# An antibody Fv against a bacterial DNA primase

A phenylalanine on a surface loop marked this site on DNA primase from Alphaproteobacteria. Beside it lay strands bearing charged residues, a cysteine and a tryptophan, and the starting antibody Fv gathered aromatic side chains around its ring.

The target, possibly one domain of the protein: MTQSCASTLTRSLLGPDIFGAVNAAALPRLETLCRTWAPGGVTRGAEYLALNPTRNDRSIGSFCVNLRTGRWADFATGDAGGDPIALYAYLHGLKQIDAARRLALELGVAT

The starting binder: VH: QVQLVQSGAEVKKPGSSVKVSCKASGGTFRYYRDSWVRQAPGQGLEYLGWIFNLNGTTKYNEKFKGRVTITADKSTSTAYMELSSLRSEDTAVYYCARLEYDFDDLDFRNAYWGQGTMVTVSS VL: DVVMTQSPLSLPVTLGQPASISCRSSQSLLLFDNISGLYWFQQRPGQSPRRLIYKASDRDSGVPDRFSGSGSGTDFTLKISRVEAEDVGVYYCMQNRRNPYTFGQGTKLEIK

Predicted starting complex, target first:
């Protein structure tokens, strides 16, 4: 536990870029986060497919999150983003900085 | 590596409907959509709509006010575009295109086009 | 609908010379992180359209590197560093950020 845990935590908290730190902390937990934010989805390989909670979505398949990279898209609306902060902001109607702060609190990342 | 073959040219009377087919062969991408675009003689390109393969979601250009219907038959690997209540201004070449999505690009990395189908609407 | 405006609409070019085509959108096409939902197409006489560029600047497979796209948000440019005879045709930009997707008017490139 000593080498792997310390190394992972150190990298997640390095640097002044709060966006990078929060995104890095979110990635290993991303499936759990997605199941909270957009419940009832299915995981297929590295991808989580769900109903998009921001709209009256009734067909799983259009809203997709790549769990390895945090990239996500809604093929029906054209909405997309490159990281978990963008996903959180999208799902909660927040500016990216506010999403970063709230996600940091959820993940225990120092801001 | 994807080939798209469209149905043959059609001559139609005003008020009738036309249904153009687009048969795909090849391709192994998980996520793709089949799009329809038209071009009147001497004019530019105009987008009609698309269908997403995974769940059959469609989006249409509202200009056509519900006259366009796009469907797909997975068992025959064929997409269809039906245009109803035809008018002379619907005379155009109709193209299908398949766009294959790549999450590493966050866009449709590959684009393939059918050969086009001429639809002529005349009395 | 997002309006796409191309300039010029007619582009006579001497063989071997550069060409530049402008495309402007009525709304931002920005998706995230400087990625824009903007495609460039080439249509040679009598042929189906062919996509050259996606995400404003990424070349499709098999597209010669003399073609380059640039721009972000609302202002985009397609450049041909040295025009060849086979480049004759009509060039279209298209936005894919907002449904319905819309094309520019087209730019007819011809050898003068």
């Amino acid at each position: 536990m000593t080498q792997s845990c310390a190394s992972t935590l150190t990298r997640s908290l390095l640097g002044p870029d709060i966006f990078g730190a929060v995104n890095a902390a979110a990635l290993p937990r991303l499936e759990t986060l997605c199941r909270t934010w957009a419940p009832g989805g299915v995981t297929r390989g590295a991808e989580y497919l769900a109903l998009n909670p921001t709209r009256n979505d009734r067909s799983i398949g259009s809203f997709c999150v790549n769990l390895r990279t945090g990239r996500w898209a809604d093929f029906a609306t054209g909405d997309a983003g490159g990281d978990p902060i963008a996903l959180y902001a999208y799902l909660h109607g927040l500016k990216q900085i506010d999403a970063a702060r709230r996600l940091a609190l959820e993940l225990g990342v120092a801001t | 590596q994807v080939q798209l073959v469209q149905s043959g040219a059609e001559v139609k009377k005003p008020g009738s409907s036309v249904k153009v087919s687009c048969k795909a062969s090849g391709g192994t991408f998980r996520y793709y959509r089949d799009s329809w675009v038209r071009q009147a003689p001497g004019q530019g390109l105009e987008y009609l709509g698309w269908i997403f393969n995974l769940n059959g979601t469609t989006k249409y250009n509202e200009k056509f006010k519900g006259r366009v219907t796009i469907t797909a038959d997975k068992s025959t690997s064929t997409a269809y575009m039906e245009l109803s209540s035809l008018r002379s201004e619907d005379t155009a070449v109709y193209y299908c295109a398949r766009l294959e999505y790549d999450f590493d690009d966050l866009d449709f990395r590959n684009a393939y086009w059918g050969q086009g189908t001429m639809v002529t609407v005349s009395s | 609908d997002v309006v796409m405006t191309q300039s010029p609409l007619s582009l006579p070019v001497t063989l071997g010379q550069p060409a530049s085509i402008s495309c402007r959108s009525s709304q931002s096409l920005l998706l995230f992180d400087n990625i824009s939902g903007l495609y460039w197409f080439q249509q040679r006489p009598g042929q189906s359209p062919r996509r050259l560029i996606y995400k404003a600047s990424d070349r499709d497979s098999g597209v010669p590197d003399r073609f380059s796209g640039s721009g972000s948000g609302t202002d985009f440019t397609l450049k041909i560093s040295r025009v060849e005879a086979e480049d004759v045709g009509v060039y279209y930009c298209m936005q894919n950020r907002r449904n319905p997707y819309t094309f520019g008017q087209g730019t007819k490139l011809e050898i003068k």

All structures and binding effects here were predicted by computation, and none was measured. Binder residues are marked VH or VL and numbered sequentially along each chain; unmarked residues are the target's. Each mutant was made from, and compared with, the best design so far, called the incumbent.

## The flanks at Ala80 and Ser62

The first mutant carried arginine in place of VL Leu31, which had rested against the target's Ala80. The target was predicted to find it a tighter partner, and it became the incumbent. The arginine only grazed Gly78 and Ala80, while packing shifted elsewhere, including a new contact between VH Tyr101 and Ala73. Positive charge may have suited the neighbourhood of Asp79, although this arginine formed no salt bridge.

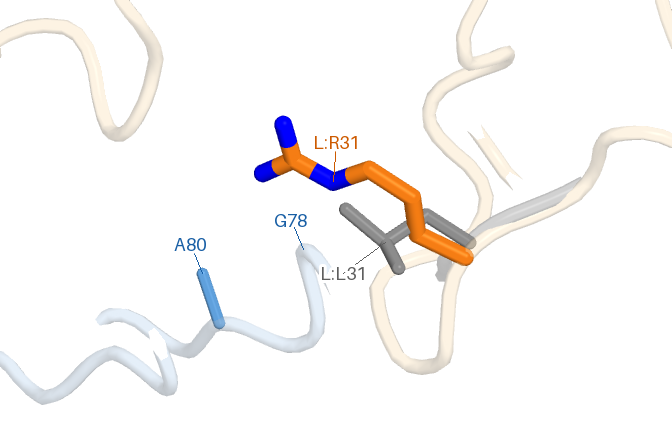
Arginine (orange) in place of VL Leu31 (gray), with target Gly78 and Ala80 (blue) and the old binder laid onto the new pose. Throughout, dashed lines are the polar contacts of just the one model drawn; the discussion ignores those that don't recur across predictions.

Next came aspartate in place of VH Asn55, which had touched Gly61 and hydrogen-bonded to Ser62. With this substitution, the modelled binder fell far short of the incumbent. Aspartate kept those contacts and added a hydrogen bond to the Ser62 backbone, so the contacts did not explain the loss. One possibility is that a charged group costs more to strip of water than a neutral amide.

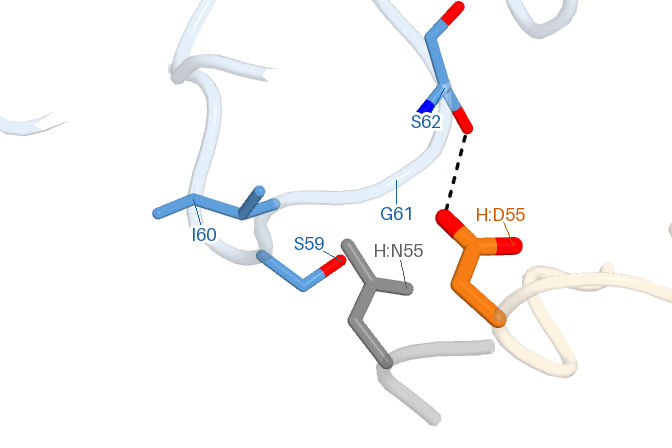
Aspartate in place of VH Asn55, beside the target loop from Ser59 to Ser62.

Aspartate was then put in place of VL Arg31, which had skimmed Gly78 and Ala80. This mutant was predicted to associate far less readily than the incumbent. The aspartate just reached Ala80, VL Arg97 lost its hydrogen bond to Thr77, and VH Arg30 came close to the like-charged Arg44. Repulsion from Asp79 could have unsettled the fit, consistent with arginine's advantage over leucine here.

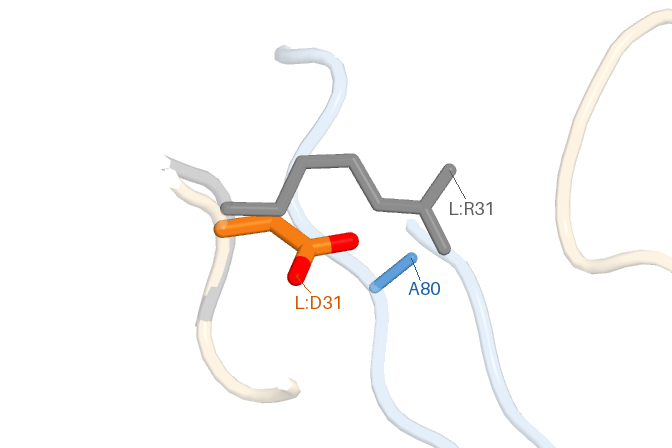
Aspartate in place of VL Arg31 near target Ala80, with the old binder laid onto the new pose.

## The strands beside Phe75 and the adjoining loop

One mutant combined phenylalanine in place of VH Tyr101 with methionine in place of VH Phe103. Both old rings had contacted Ala73 and Phe75, and VH Phe103 also reached Cys64, Arg71 and Trp72. The computed interface became stronger, and both substitutions were carried forward. VH Phe101 kept the tyrosine's partners, while VH Met103 settled against Cys64, Trp72 and Phe75. Shedding a hydroxyl or gaining flexibility might have suited this largely nonpolar patch, but neither substitution was tested alone.

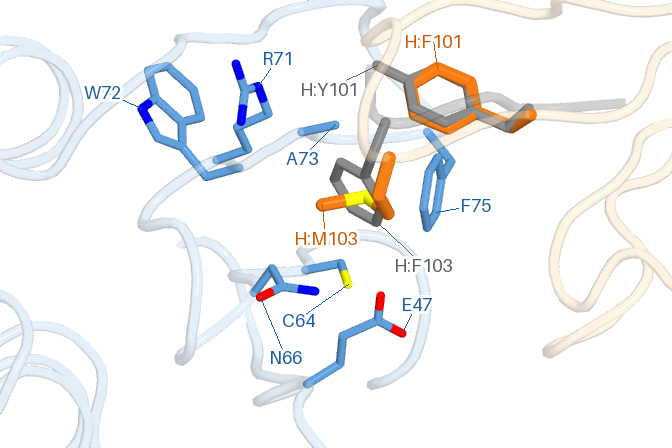
Phenylalanine in place of VH Tyr101 and methionine in place of VH Phe103, with target residues including Cys64, Trp72, Ala73 and Phe75.

Histidine in place of VH Arg30 came together with leucine in place of VH Met103. The arginine had formed a salt bridge with Glu47, and the methionine had spanned Cys64, Trp72 and Phe75. The target was expected to find this mutant a far looser partner. Histidine scarcely met Glu47, leucine retained only Trp72, and the backbone hydrogen bond between VH Asp104 and Arg71 disappeared. Lost charge pairing, thinner packing or both could have been responsible.

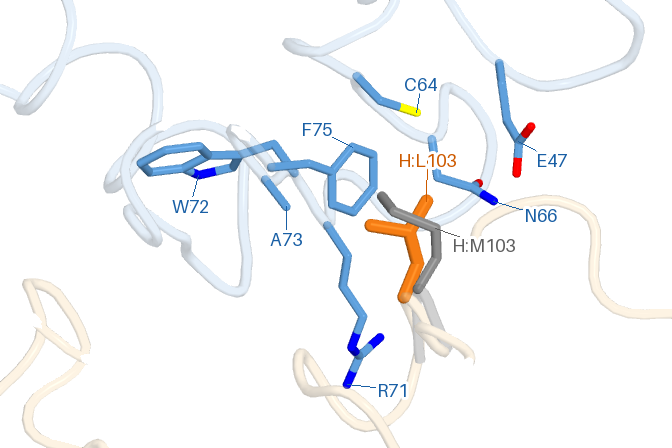
Leucine in place of VH Met103, with target residues including Cys64, Trp72 and Phe75.

Aspartate in place of VH Asn55 was tried on the updated incumbent, where the asparagine still met Gly61 and bonded to Ser62. The mutant underperformed by a wide margin in the prediction. The extra bond to the Ser62 backbone reappeared, suggesting that an added hydrogen bond need not repay the cost of introducing a charge.

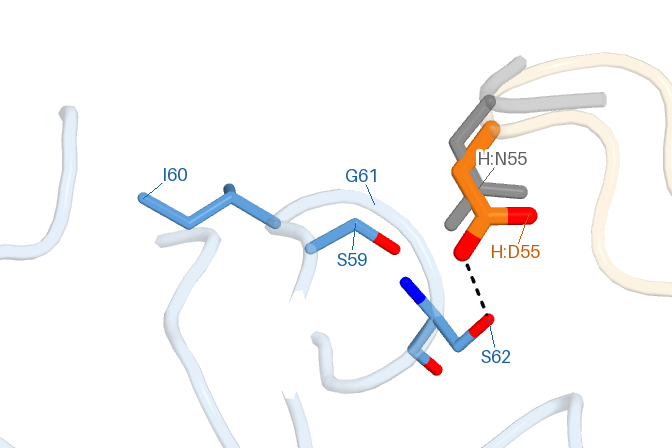
Aspartate in place of VH Asn55, with target Ser59, Ile60, Gly61 and Ser62.

## The charged residues Glu47, Arg71 and Asp79

Tryptophan in place of VH Arg30 was paired with tyrosine in place of VH Asp104. The old residues had supplied the salt bridge to Glu47 and a backbone hydrogen bond to Arg71, respectively. This mutant was computed to associate far less readily. It could not be placed reliably on the target, leaving its contacts unknown. Exchanging charged side chains for bulky rings may have spoiled the fit, but their effects could not be separated.

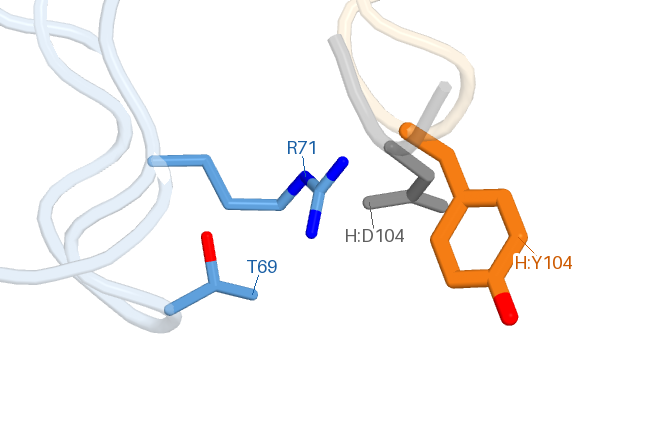
Tyrosine in place of VH Asp104, with target Thr69 and Arg71.

Serine went in place of VL Arg97, which had hydrogen-bonded to the Thr77 backbone and formed a salt bridge with Asp79. The predicted interface became much weaker. Serine merely brushed Thr77, and VH Asp104 and VH Leu106 lost their interactions with Arg71. A short, neutral side chain probably could not replace the reach and charge that had helped position the Fv.

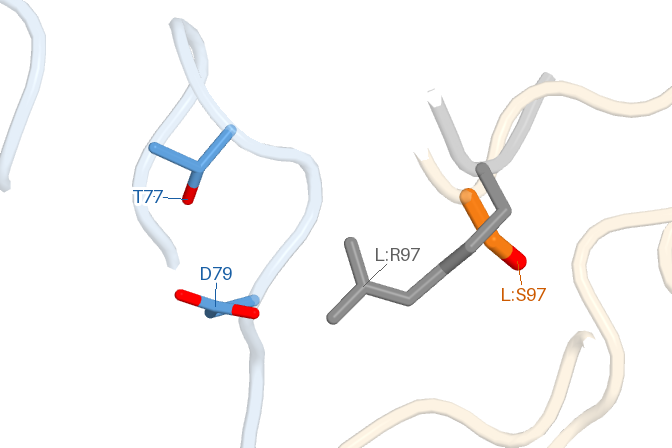
Serine in place of VL Arg97, with target Thr77 and Asp79.

## Around the ring of Phe75

Tryptophan was introduced in place of VH Phe108, which had made no consistent contact with the target. The target was predicted to find this mutant a tighter partner, and it became the incumbent. The larger ring reached Phe75. VL Asn99 also gained a hydrogen bond to the Ala76 backbone, while VH Arg33 lost its bond to the Phe75 backbone. Fuller enclosure of the target's ring plausibly accounted for the gain.

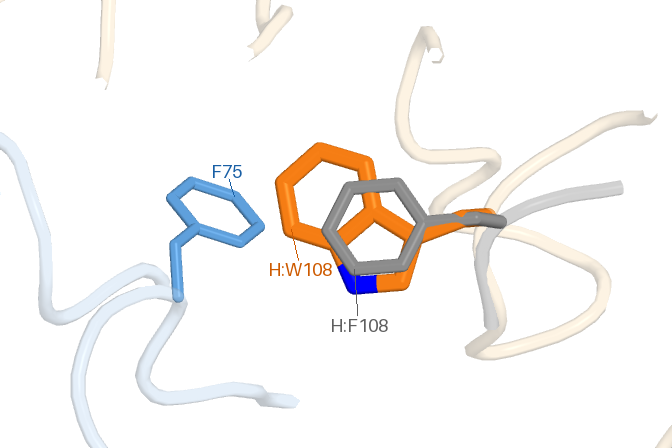
Tryptophan in place of VH Phe108, with target Phe75.

The next mutant had valine in place of VH Tyr31, which had hydrogen-bonded to Glu47 and lain against Glu47, Cys64 and Phe75. With valine there, the modelled binder trailed the incumbent badly. Valine touched only Phe75, and VH Leu54 slipped off Gly61. Tyrosine's long ring and hydroxyl seemed to serve nonpolar and polar neighbours in a way that valine could not.

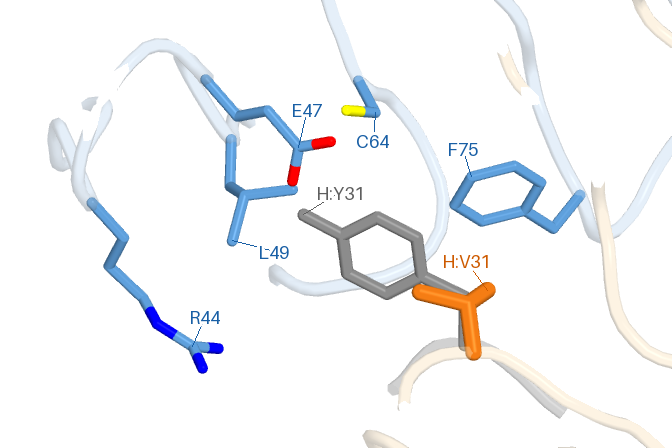
Valine in place of VH Tyr31, with target residues including Glu47, Cys64 and Phe75.

## From Gly61 across Cys64 to Ala80

Proline in place of VH Leu54 accompanied serine in place of VL Arg31. The leucine had leaned on Gly61, and the arginine had lightly touched Gly78 and Ala80. The mutant was predicted to associate much less readily than the incumbent. No dependable bound arrangement emerged. Proline may have distorted its loop, or the lost positive charge may have mattered, but neither explanation was isolated.

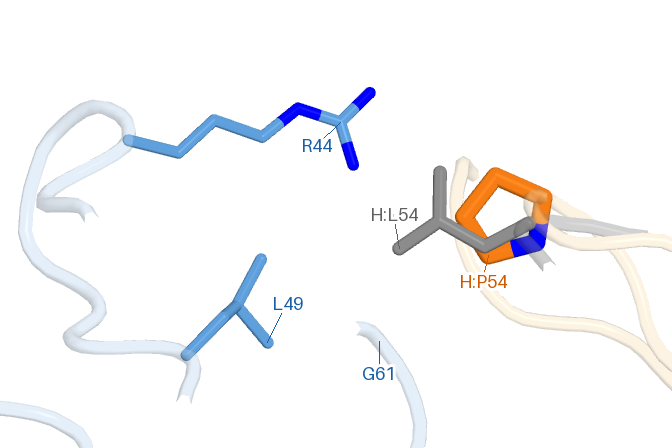
Proline in place of VH Leu54, with target Arg44, Leu49 and Gly61 and the mutant laid onto the earlier design's pose.

Isoleucine was tried in place of VH Met103, the residue lying across Cys64, Trp72 and Phe75. Under this substitution, the computed interface grew far weaker. Like leucine before it, isoleucine kept only Trp72, and this time VH Tyr31 also lost Cys64. Methionine's flexible, unbranched chain apparently covered a surface that these branched side chains could not, despite their being hydrophobic too.

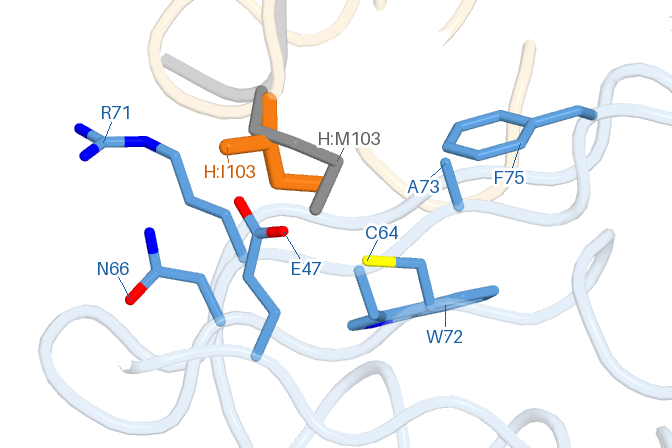
Isoleucine in place of VH Met103, with target residues including Cys64, Trp72 and Phe75.

Glutamate in place of VH Tyr31 was combined with leucine in place of VL Arg31. The tyrosine had engaged Glu47, Cys64 and Phe75, while the arginine had grazed Gly78 and Ala80. The prediction made this a far looser partner for the target, and its placement was too uncertain to read contacts from. Glutamate would likely repel Glu47 and forfeit the ring's packing, though reversing the earlier VL substitution may also have contributed.

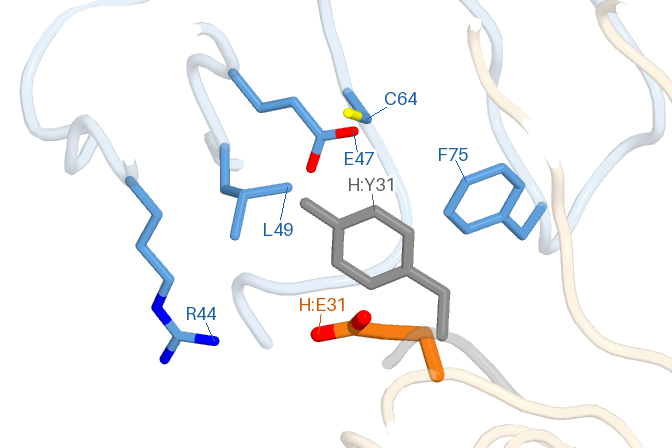
Glutamate in place of VH Tyr31, with target residues including Glu47, Cys64 and Phe75.

## Polar contacts at Ser62 and Arg71

Aspartate in place of VH Asn55 came up again, with the asparagine now resting on Ser59 and still bonded to Ser62. The mutant was predicted to underperform the incumbent, plainly though less severely than before. Aspartate touched Gly61 and bonded to both the side chain and backbone of Ser62. The contacts again gave no clear reason, but the preference for asparagine had held in each background.

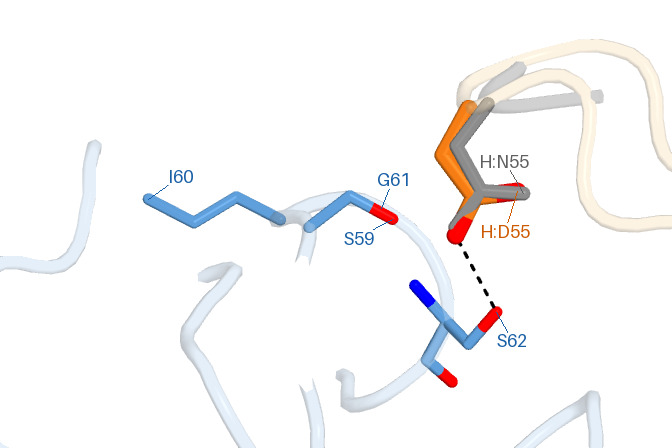
Aspartate in place of VH Asn55, alongside target residues Ser59 through Ser62.

Histidine went in place of VH Asp104, which by then made only glancing contact with Arg71. The modelled interface became neither appreciably stronger nor weaker, and the incumbent stayed. Histidine's contact with Arg71 was similarly faint, suggesting that the negative charge had contributed little here.

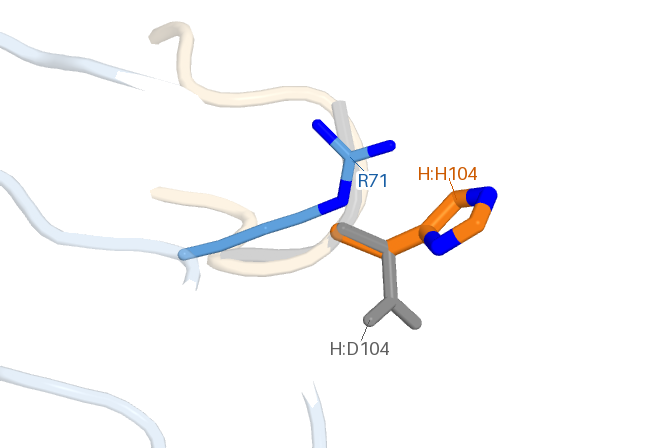
Histidine in place of VH Asp104, with target Arg71.

## The whole interface

The best design carried arginine in place of VL Leu31, phenylalanine in place of VH Tyr101, methionine in place of VH Phe103 and tryptophan in place of VH Phe108. It was predicted to bind far better than the starting Fv, with a confidently modelled interface.

Its sequence: VH: QVQLVQSGAEVKKPGSSVKVSCKASGGTFRYYRDSWVRQAPGQGLEYLGWIFNLNGTTKYNEKFKGRVTITADKSTSTAYMELSSLRSEDTAVYYCARLEFDMDDLDWRNAYWGQGTMVTVSS VL: DVVMTQSPLSLPVTLGQPASISCRSSQSLLRFDNISGLYWFQQRPGQSPRRLIYKASDRDSGVPDRFSGSGSGTDFTLKISRVEAEDVGVYYCMQNRRNPYTFGQGTKLEIK

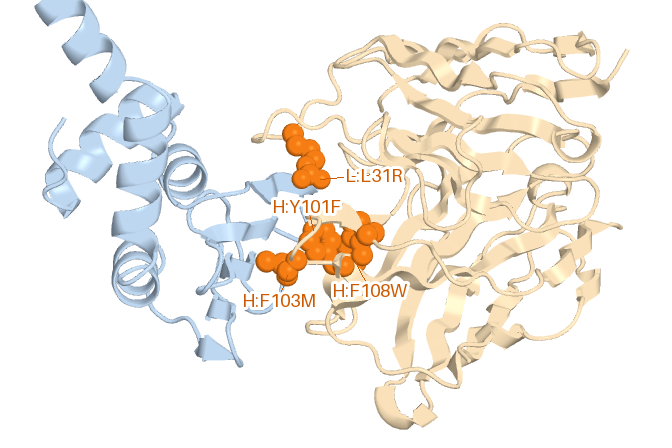
The final complex, with the target pale blue, the binder pale orange and side chains that differ from the start as orange spheres.

The predictions favored a hydrophobic enclosure for Phe75, built from VH Tyr31, VH Phe52, VH Phe101, VH Met103 and VH Trp108, with the methionine extending to Cys64 and Trp72. Around it, they favored partners for the target's acids: tyrosine at VH 31 for Glu47, arginine at VL 97 for Asp79, and another arginine nearby at VL 31. VH Arg30 also seemed worth keeping for Glu47, although it was never changed alone. Neutral asparagine suited VH 55 beside Ser62, while VH 104 accepted aspartate or histidine.

The predictions argued against aspartate at VH 55 or VL 31, short side chains at VH 31 or VL 97, and isoleucine, probably also leucine, at VH 103.